# Reading an Antibody Interface on a Helix-Turn-Helix Regulator, Mutation by Mutation

The target is a helix-turn-helix transcriptional regulator from the Terrabacteria group, and the chain used here may be only one domain of it. Proteins of this family typically bind DNA to control genes. The binder is an antibody Fv, made of a heavy and a light variable domain.

Target sequence: MDQSEKLLMSIENILSVASDLVDEVARLKSVEEECKILKEKVFMSQLTQAEREVFALAIDGHSISEIQDILHKEESTIKNQRKSILKKLNTSSITEAVQQFQNLHQEPSEKLIRIS

Starting antibody, heavy chain then light chain: VH: EVQLQESGPSLVKPSQTLSLTCSVTGDIYKHTLYSWIRKFPGNKLEYMGYIAYNGGTNYHPSLKSRISITRDTSKNQYYLQLNSVTTEDTATYYCASDIKGVWGAGTTVTVSS VL: DIVLTQSPATLSVTPGDSVSLSCRASQSIGQDLHWYQQKSHESPRLLIKYASILMSGIPSRFSGSGSGTDFTLSINSVETEDFGMYFCQQNLNSPRTFGGGTKLEIK

Folding the sequences together gives this model.
Amino acid sequence: MDQSEKLLMSIENILSVASDLVDEVARLKSVEEECKILKEKVFMSQLTQAEREVFALAIDGHSISEIQDILHKEESTIKNQRKSILKKLNTSSITEAVQQFQNLHQEPSEKLIRIS
Amino acid sequence: EVQLQESGPSLVKPSQTLSLTCSVTGDIYKHTLYSWIRKFPGNKLEYMGYIAYNGGTNYHPSLKSRISITRDTSKNQYYLQLNSVTTEDTATYYCASDIKGVWGAGTTVTVSS
Amino acid sequence: DIVLTQSPATLSVTPGDSVSLSCRASQSIGQDLHWYQQKSHESPRLLIKYASILMSGIPSRFSGSGSGTDFTLSINSVETEDFGMYFCQQNLNSPRTFGGGTKLEIK
Repeated sequence: MDQSEKLLMSIENILSVASDLVDEVARLKSVEEECKILKEKVFMSQLTQAEREVFALAIDGHSISEIQDILHKEESTIKNQRKSILKKLNTSSITEAVQQFQNLHQEPSEKLIRIS
Repeated sequence: EVQLQESGPSLVKPSQTLSLTCSVTGDIYKHTLYSWIRKFPGNKLEYMGYIAYNGGTNYHPSLKSRISITRDTSKNQYYLQLNSVTTEDTATYYCASDIKGVWGAGTTVTVSS
Repeated sequence: DIVLTQSPATLSVTPGDSVSLSCRASQSIGQDLHWYQQKSHESPRLLIKYASILMSGIPSRFSGSGSGTDFTLSINSVETEDFGMYFCQQNLNSPRTFGGGTKLEIK
């Protein structure tokens, strides 16, 4: 086997390994996305369907009066649902509740490194 | 993804009605507000009002007597009417969907005789 | 109406500098304060919601803080694409109101 053939075989092996790594990265990204979706579903399982609708609009920054208009509900209903959301999530404000939801997207490896 | 595009005249005479159309394409969301915002010369922004997908409206108090926001959900279009305009209504007009803070490109309207 | 006062009106910096933009509300709005960026010839883009929650796709050099009446948008190590107008906006009470803006410009 001459030097050109050995070099070509080495290049082909490197390309094969690179292709496998690209495939593995794609698979890991898919798993990460599924994990993110599941974390959100578990978080939302604490809330009723009606509360999830109100909370989703609060995540988008809507005021109580705007949520009234979007959902066609009375102010007292929206206020009561927000109060129930805060109680179920053990939070003192809607901003804190939204922050808890957004924190579901934090890198788990950073948290694990700091704990250990 | 949602896209918004404003359309209408670029020049309107004082005392006339300004009419603008917002055309919404892409992912259409029923649980959001469609808003009109204007930017005056000098970079001052004013939130003019909104319409919910189901037709509920809310208007800035200073505009309430002369503003109307309407919709045609079959065309996914939202309309702004501002009656009795003056030169002080010269501005760039934006429509916006409140999901993820998406705004249209804006359309500049000059009120001049 | 809740009045939002932004300062400074103009901020001239060199790329790599770190900056802070101020927004002060005429009454307490809790954390119901949102930050927009508007570059020349573009529509506004939402950067931060609820004073401190960074929108998806916004670089981590942007951050927000504050509660009540005093709010700050910070940019750590300004990049050339960051120059433009910055507006704060409240949505606690109708009507929604905006601050007068801060222009971030190259020195």

Nothing here was measured: the complexes were modelled, and each variant was judged by how its predicted interface scored. Antibody residues are numbered sequentially along each chain, not by an antibody numbering scheme.

The site combines helix surfaces with the loop around Gly61, His62 and Ser63. Target residues Asp60, Glu66 and Asp69 make part of it acidic, while Ile70, Leu71 and Val98 offer greasy surface. In the starting model, the heavy chain covered His62, Glu66, Asp69 and Ile70. The light chain reached the loop, Glu66, and the helix carrying Thr95, Val98, Gln99 and Gln102.

## Light Y50G

Light Tyr50, in CDR-L2, made a hydrogen bond to the backbone of target Ala58 and packed against Gly61, Thr95 and Val98. This mutation removed its entire side chain.

The variant was inferior to the incumbent by the score, so Tyr50 stayed. Gly50 only grazed Thr95 in the model. Light His34 and Asn91 picked up some loop and Glu66 contacts, but these probably did not replace the lost aromatic surface and hydrogen bond.

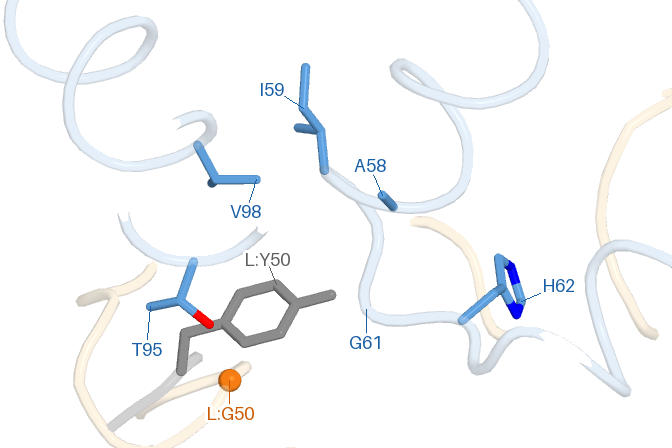
Light Y50G, with the old side chain in gray, the new residue in orange, and target residues including Ala58, Gly61, Thr95 and Val98 in blue. These views use one predicted model apiece and draw its polar contacts as dashes; the text goes by what most predictions agree on, which may be fewer bonds.

## Light Q31H with light Y50F

This variant kept an aromatic ring at light position 50 but removed tyrosine's hydroxyl. Alongside it, light Gln31 in CDR-L1, which packed on target Thr95, became histidine.

The pair was expected to reduce affinity, and the incumbent was unchanged. His31 still packed on Thr95. Phe50 kept contact with Gly61 and Val98 but lost the hydrogen bond to Ala58, as a side chain without a hydroxyl must. That loss is a plausible contributor, though the two mutations were not separated.

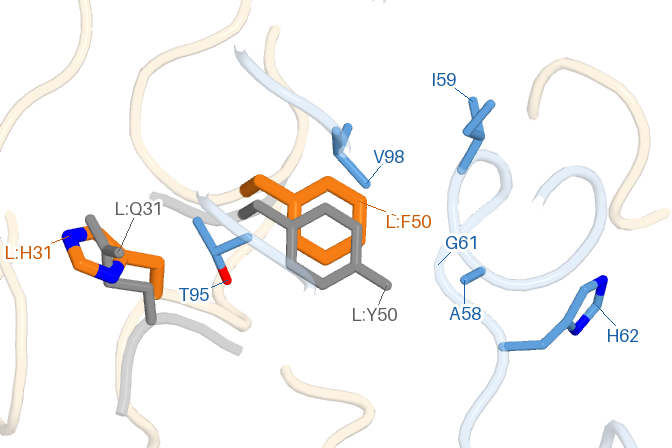
Light Y50F and Q31H near target residues Ala58, Gly61, Thr95 and Val98.

## Heavy L33V with light N91L

Heavy Leu33, in CDR-H1, packed on target His62, Glu66 and Ile70. Light Asn91, in CDR-L3, hydrogen-bonded to the backbone of Gly61 and to Glu66. The variant shortened the first side chain and replaced the second, which is polar, with a greasy one.

By the model, it was far less likely to bind, and neither mutation was kept. The predicted placement was too uncertain to read new contacts. Leucine cannot make asparagine's side-chain hydrogen bonds, which may have hurt, but the smaller Val33 could also have contributed.

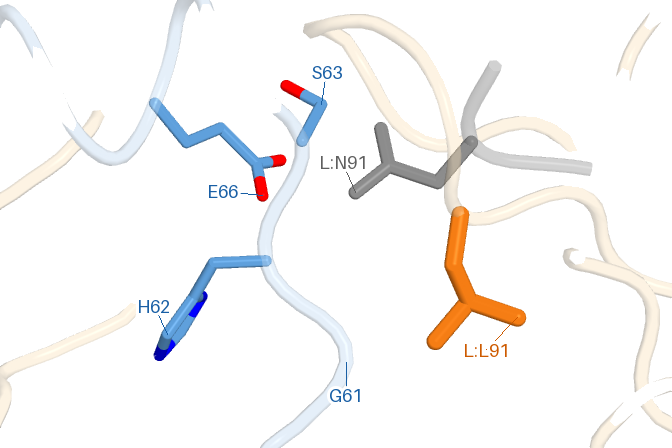
Light N91L beside target residues Gly61, His62, Ser63 and Glu66.

## Heavy N58I with heavy D98Y

Heavy Asn58, in CDR-H2, only brushed target Asp69. Heavy Asp98, in CDR-H3, packed on His62 while its negative charge sat close to that of Glu66. Here both polar residues gave way to larger, less polar ones.

The score placed this variant far below the incumbent, which therefore stood. With no dependable pose, its contacts cannot be compared. Tyr98 removed the like charge but added considerable bulk, so crowding is one possible explanation; Ile58 remains another suspect.

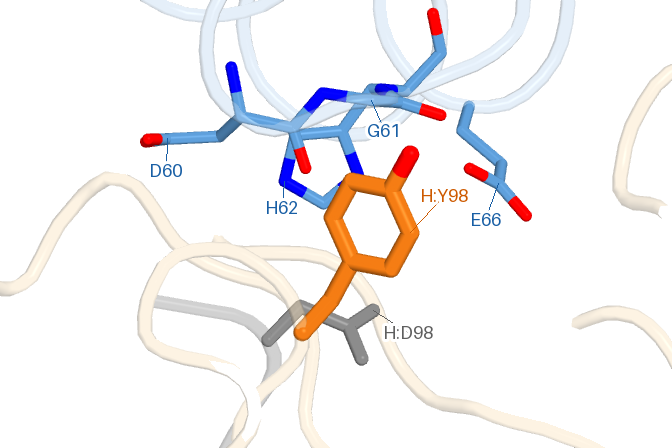
Heavy D98Y, laid onto the earlier design's pose, near target residues Asp60, His62 and Glu66.

## Light Y50F with light I53Q

Phenylalanine returned at light position 50, now paired with a change at light Ile53. That CDR-L2 residue packed on target Val98, Gln99 and Gln102. Glutamine is of broadly similar size but polar.

A large drop in affinity was expected, and the incumbent held. Phe50 packed on Ile59, Gly61 and Val98, again without the Ala58 hydrogen bond, while Gln53 merely skimmed Gln102. Light Lys49 gained a salt bridge with Asp60, yet the score still fell. Losing both tyrosine's polar contact and isoleucine's greasy one may explain this, in unknown proportions.

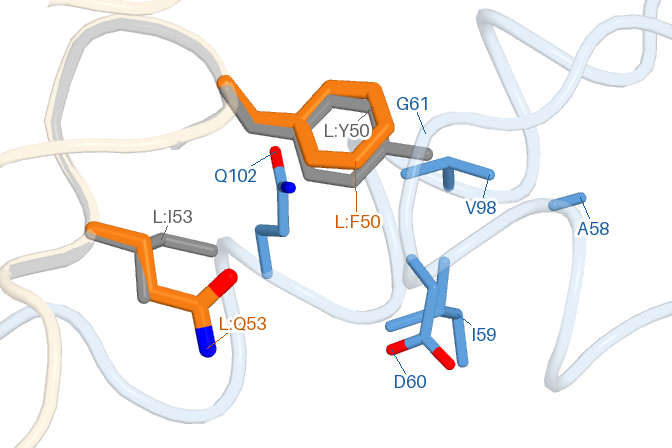
Light Y50F and I53Q, with the old binder laid onto the new pose, near target residues Ala58, Gly61, Val98 and Gln102.

## Light I53H with light R96H

Histidine was placed at two light-chain positions. Ile53 supplied the greasy contact with Val98, Gln99 and Gln102; Arg96, in CDR-L3, formed a salt bridge with target Glu66.

This variant was much inferior by the score and was not carried forward. Its binding pose was not trustworthy enough to show what either histidine did. Histidine is more polar than isoleucine and a less dependable positive charge than arginine, so either swap could have weakened the predicted interface.

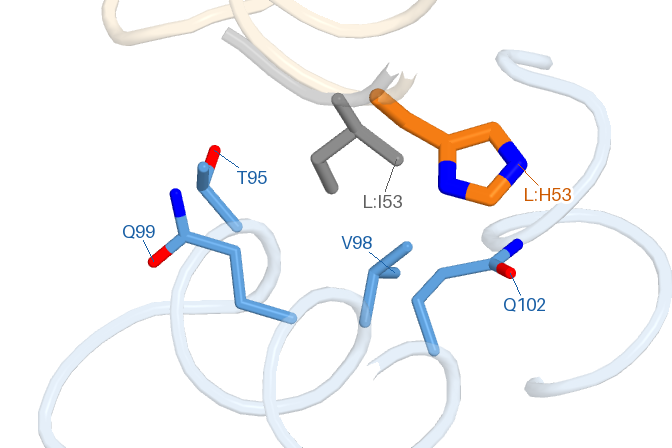
Light I53H, laid onto the earlier design's pose, near target residues Thr95, Val98, Gln99 and Gln102.

## Heavy D98G

Heavy Asp98 was revisited alone. It still packed on target His62 with its negative charge near Glu66, and glycine removed both the charge and the side chain.

The variant was more likely to bind, by the model, and became the new incumbent, so Gly98 was carried forward. Gly98 made only slight contact with Asp60 and His62, while light Lys49 now packed on Gln102. Since direct contact shrank, relief of the repulsion between Asp98 and Glu66 is the likeliest reason.

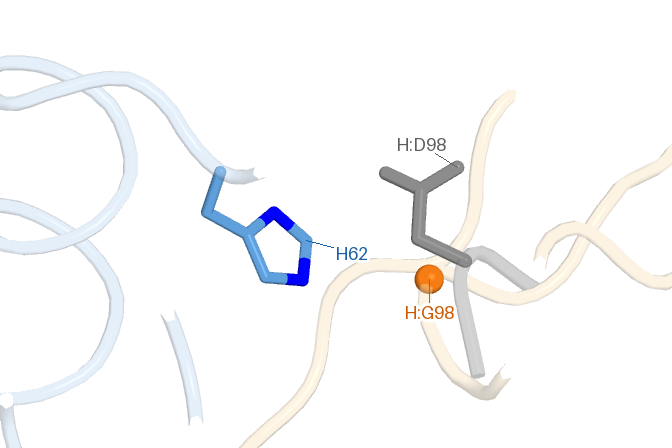
Heavy D98G beside target residue His62.

## Light Q31E with light R96W

Against the Gly98 incumbent, light Gln31, next to target Thr95, became glutamate. Light Arg96, the salt-bridge partner of Glu66, became tryptophan.

Predicted affinity was sharply reduced, leaving the incumbent in place. Glu31 packed on and hydrogen-bonded to Thr95, and Trp96 packed on Glu66 without a salt bridge. Heavy His31 also lost its packing on Leu71. Together the mutations removed a positive charge and added a negative one, an unfavorable direction near an acidic site, though their separate effects are unknown.

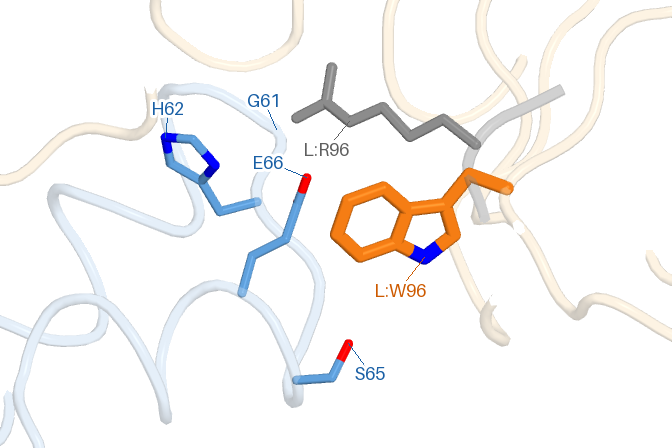
Light R96W near target residues Gly61, His62, Ser65 and Glu66.

## Heavy L33I with heavy Y50K

Heavy Leu33 packed on target His62, Glu66 and Ile70. Its neighbor at the interface, heavy Tyr50 in CDR-H2, packed on Glu66 and Asp69 and hydrogen-bonded to Asp69. The mutations reshaped the first side chain and exchanged the second's aromatic ring for a positive charge.

The model considered this variant far less likely to bind, so the incumbent was retained. No reliable contacts emerged. Lysine might have been expected to suit two acidic neighbors, so charge alone does not account for the result.

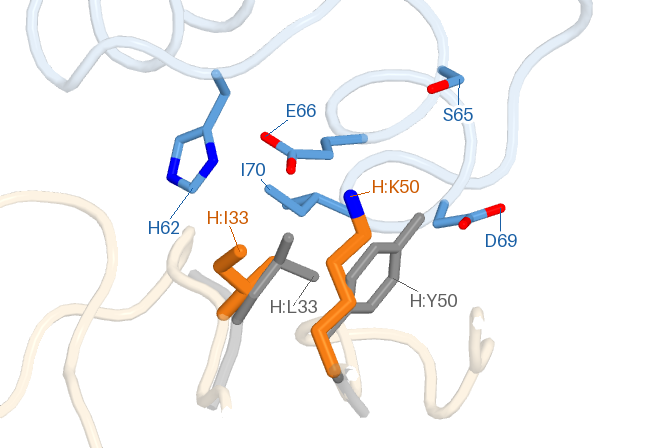
Heavy Y50K and L33I, laid onto the earlier design's pose, near target residues His62, Glu66, Asp69 and Ile70.

## Light Y50K with light L54F

Light Tyr50 now also packed on target Ala58, in addition to its hydrogen bond there and its contacts with Gly61, Thr95 and Val98. Neighboring light Leu54 only brushed Gln102. Lysine and phenylalanine took their places.

The result was far inferior by the score, and neither mutation advanced. The new interface could not be modelled with confidence. Lysine lacks tyrosine's aromatic surface, a plausible handicap, but L54F was never tested apart from it.

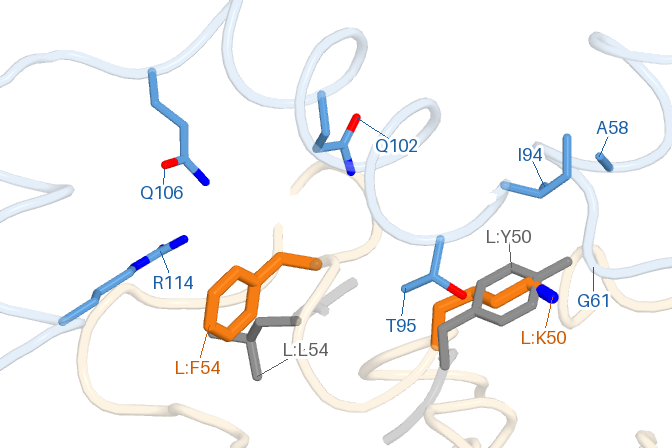
Light Y50K and L54F near target residues Ala58, Gly61, Thr95 and Gln102.

## Heavy A52V with light D32Y

Heavy Ala52, in CDR-H2, lightly touched target Asp69 and Ile70. Light Asp32, in CDR-L1, had no steady target contact. Valine enlarged the first side chain, and tyrosine replaced the second's negative charge with an aromatic ring.

This variant was expected to enhance affinity and became the incumbent, with both mutations retained. Val52 packed on Asp69 and Ile70; Tyr32 packed on Ser63 and hydrogen-bonded to Arg82. Added contact surface on both chains probably helped, but the model does not show how the gain was divided.

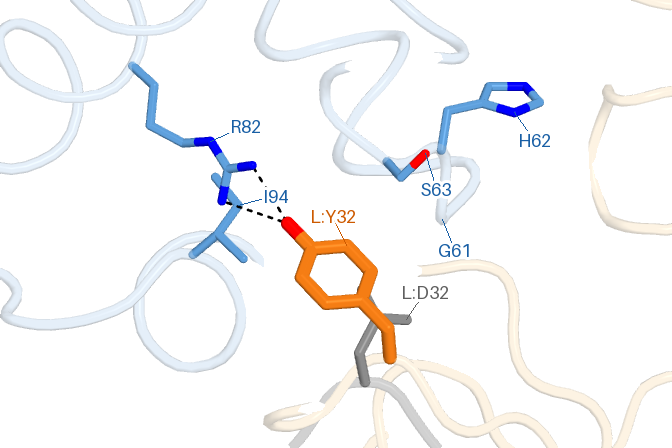
Light D32Y near target residues Gly61, His62, Ser63 and Arg82.

## Heavy K100Q with light I53D

Heavy Lys100, in CDR-H3, lightly touched target Asp60. Light Ile53 now packed on Thr95, Val98 and Gln99. Glutamine removed the lysine's charge, while aspartate put a charge where isoleucine had been.

A severe loss of affinity was expected, and the incumbent survived intact. The pose was too doubtful for contact analysis. A charged Asp53 would fit poorly beside Val98, which may have mattered, although the loss of Lys100 cannot be ruled out.

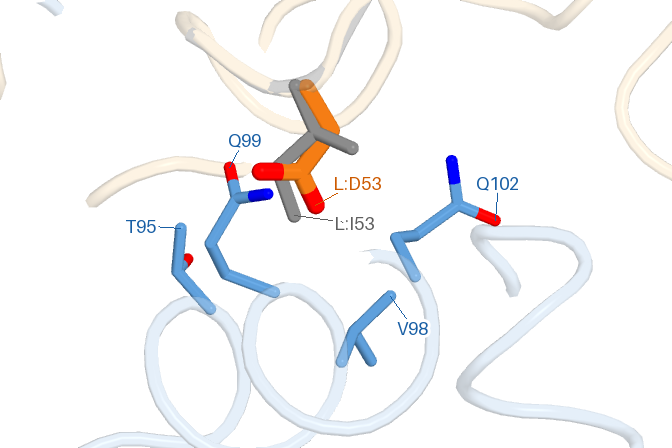
Light I53D, laid onto the earlier design's pose, near target residues Thr95, Val98, Gln99 and Gln102.

## Light S94R

Light Ser94, in CDR-L3, had no steady contact with the target. Arginine gave this position a long, positively charged side chain.

By the score, the variant was about level with the incumbent, so the serine stayed. Arg94 packed on target Ser65, hydrogen-bonded to its backbone and formed a salt bridge with Asp69. The contacts do not explain why such apparent additions brought no clear benefit.

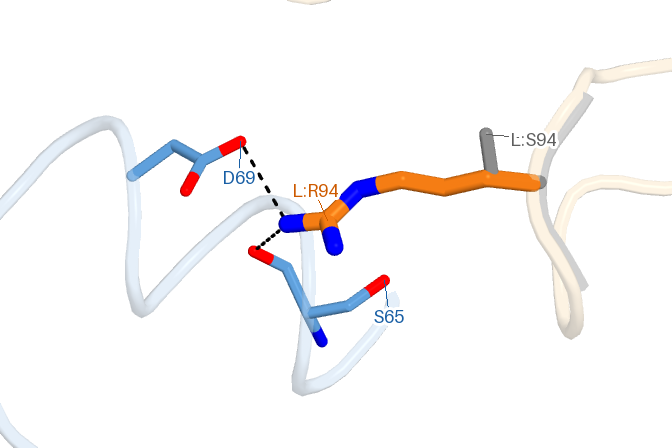
Light S94R near target residues Ser65 and Asp69.

## Heavy H31V

Heavy His31, in CDR-H1, packed on target Leu71. Valine is smaller and lacks the aromatic ring.

The variant was expected to reduce affinity greatly, and His31 remained. Val31 had no steady target contact, and heavy Leu33 lost its packing on Glu66 and Ile70, though heavy Ile99 gained contact with Asp60. The smaller side chain probably gave up surface that helped hold this edge of the interface together.

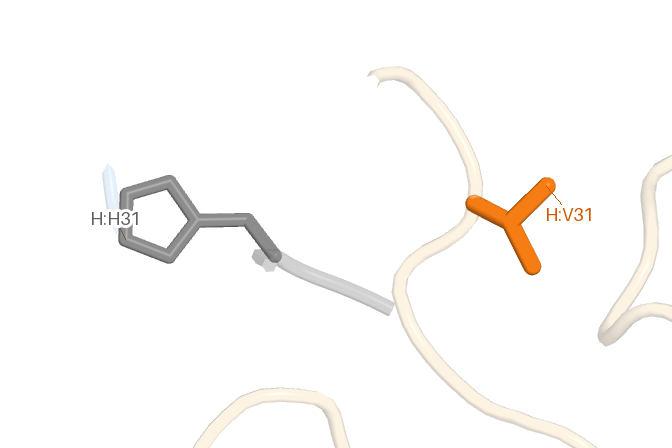
Heavy H31V, with the old binder laid onto the new pose and no target residue close enough to be drawn.

## Heavy G98Y with light N91L

Two earlier substitutions now appeared together. Heavy Gly98 lightly touched target Asp60 and His62. Light Asn91 packed on Glu66, bonded to it and to the Gly61 backbone, and made a backbone hydrogen bond to Ser63.

The model rated this variant far less likely to bind, and the incumbent was kept. No trustworthy contacts could be assigned. Leu91 could not reproduce asparagine's side-chain hydrogen bonds, while Tyr98 restored bulk; either may have contributed.

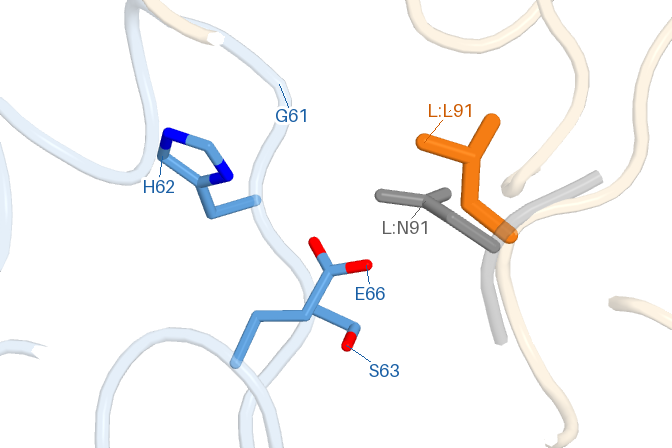
Light N91L, laid onto the earlier design's pose, near target residues Gly61, His62, Ser63 and Glu66.

## The best design

The overall best carried heavy D98G and A52V with light D32Y. It was far superior to the starting antibody by the score, with a confidently predicted interface.

Final antibody, heavy chain then light chain: VH: EVQLQESGPSLVKPSQTLSLTCSVTGDIYKHTLYSWIRKFPGNKLEYMGYIVYNGGTNYHPSLKSRISITRDTSKNQYYLQLNSVTTEDTATYYCASGIKGVWGAGTTVTVSS VL: DIVLTQSPATLSVTPGDSVSLSCRASQSIGQYLHWYQQKSHESPRLLIKYASILMSGIPSRFSGSGSGTDFTLSINSVETEDFGMYFCQQNLNSPRTFGGGTKLEIK

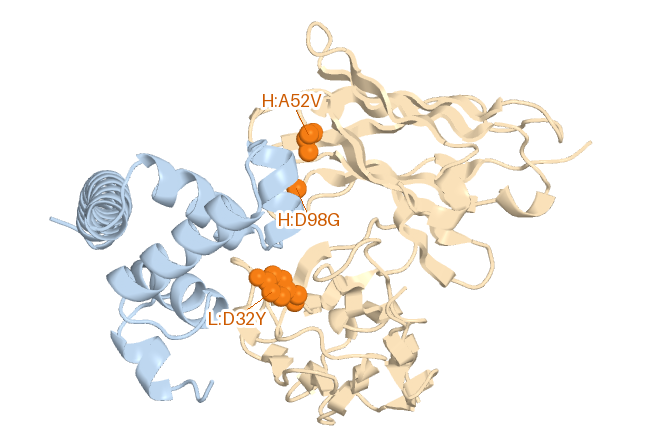
The whole final complex, with the target in pale blue, the binder in pale orange, and the side chains that differ from the start as orange spheres.

## What this target wants from a binder

The predictions favor a light chain that pairs aromatic and greasy contacts with well-placed polar ones. At light position 50, tyrosine outperformed every variant tried; glycine alone was worse, while phenylalanine and lysine were tested only with partners. Light Ile53 suits the surface around Val98, and its polar or charged replacements all fared badly, though always in company. Light Asn91 and Arg96 are best kept for their contacts with the loop and Glu66, with the same caution.

On the heavy chain, the clearest evidence favors His31 over valine and glycine over aspartate at position 98. Tyrosine at 98 failed twice, each time with another mutation. Leu33 and Tyr50 also look worth preserving, but their tests were paired. Val52 and light Tyr32 improved the prediction together, so their individual value remains open.

The broader advice is to avoid negative charge near Glu66, to keep greasy side chains against Val98 and Ile70, and not to assume that a new salt bridge will help: light S94R gained one without a clear predicted benefit.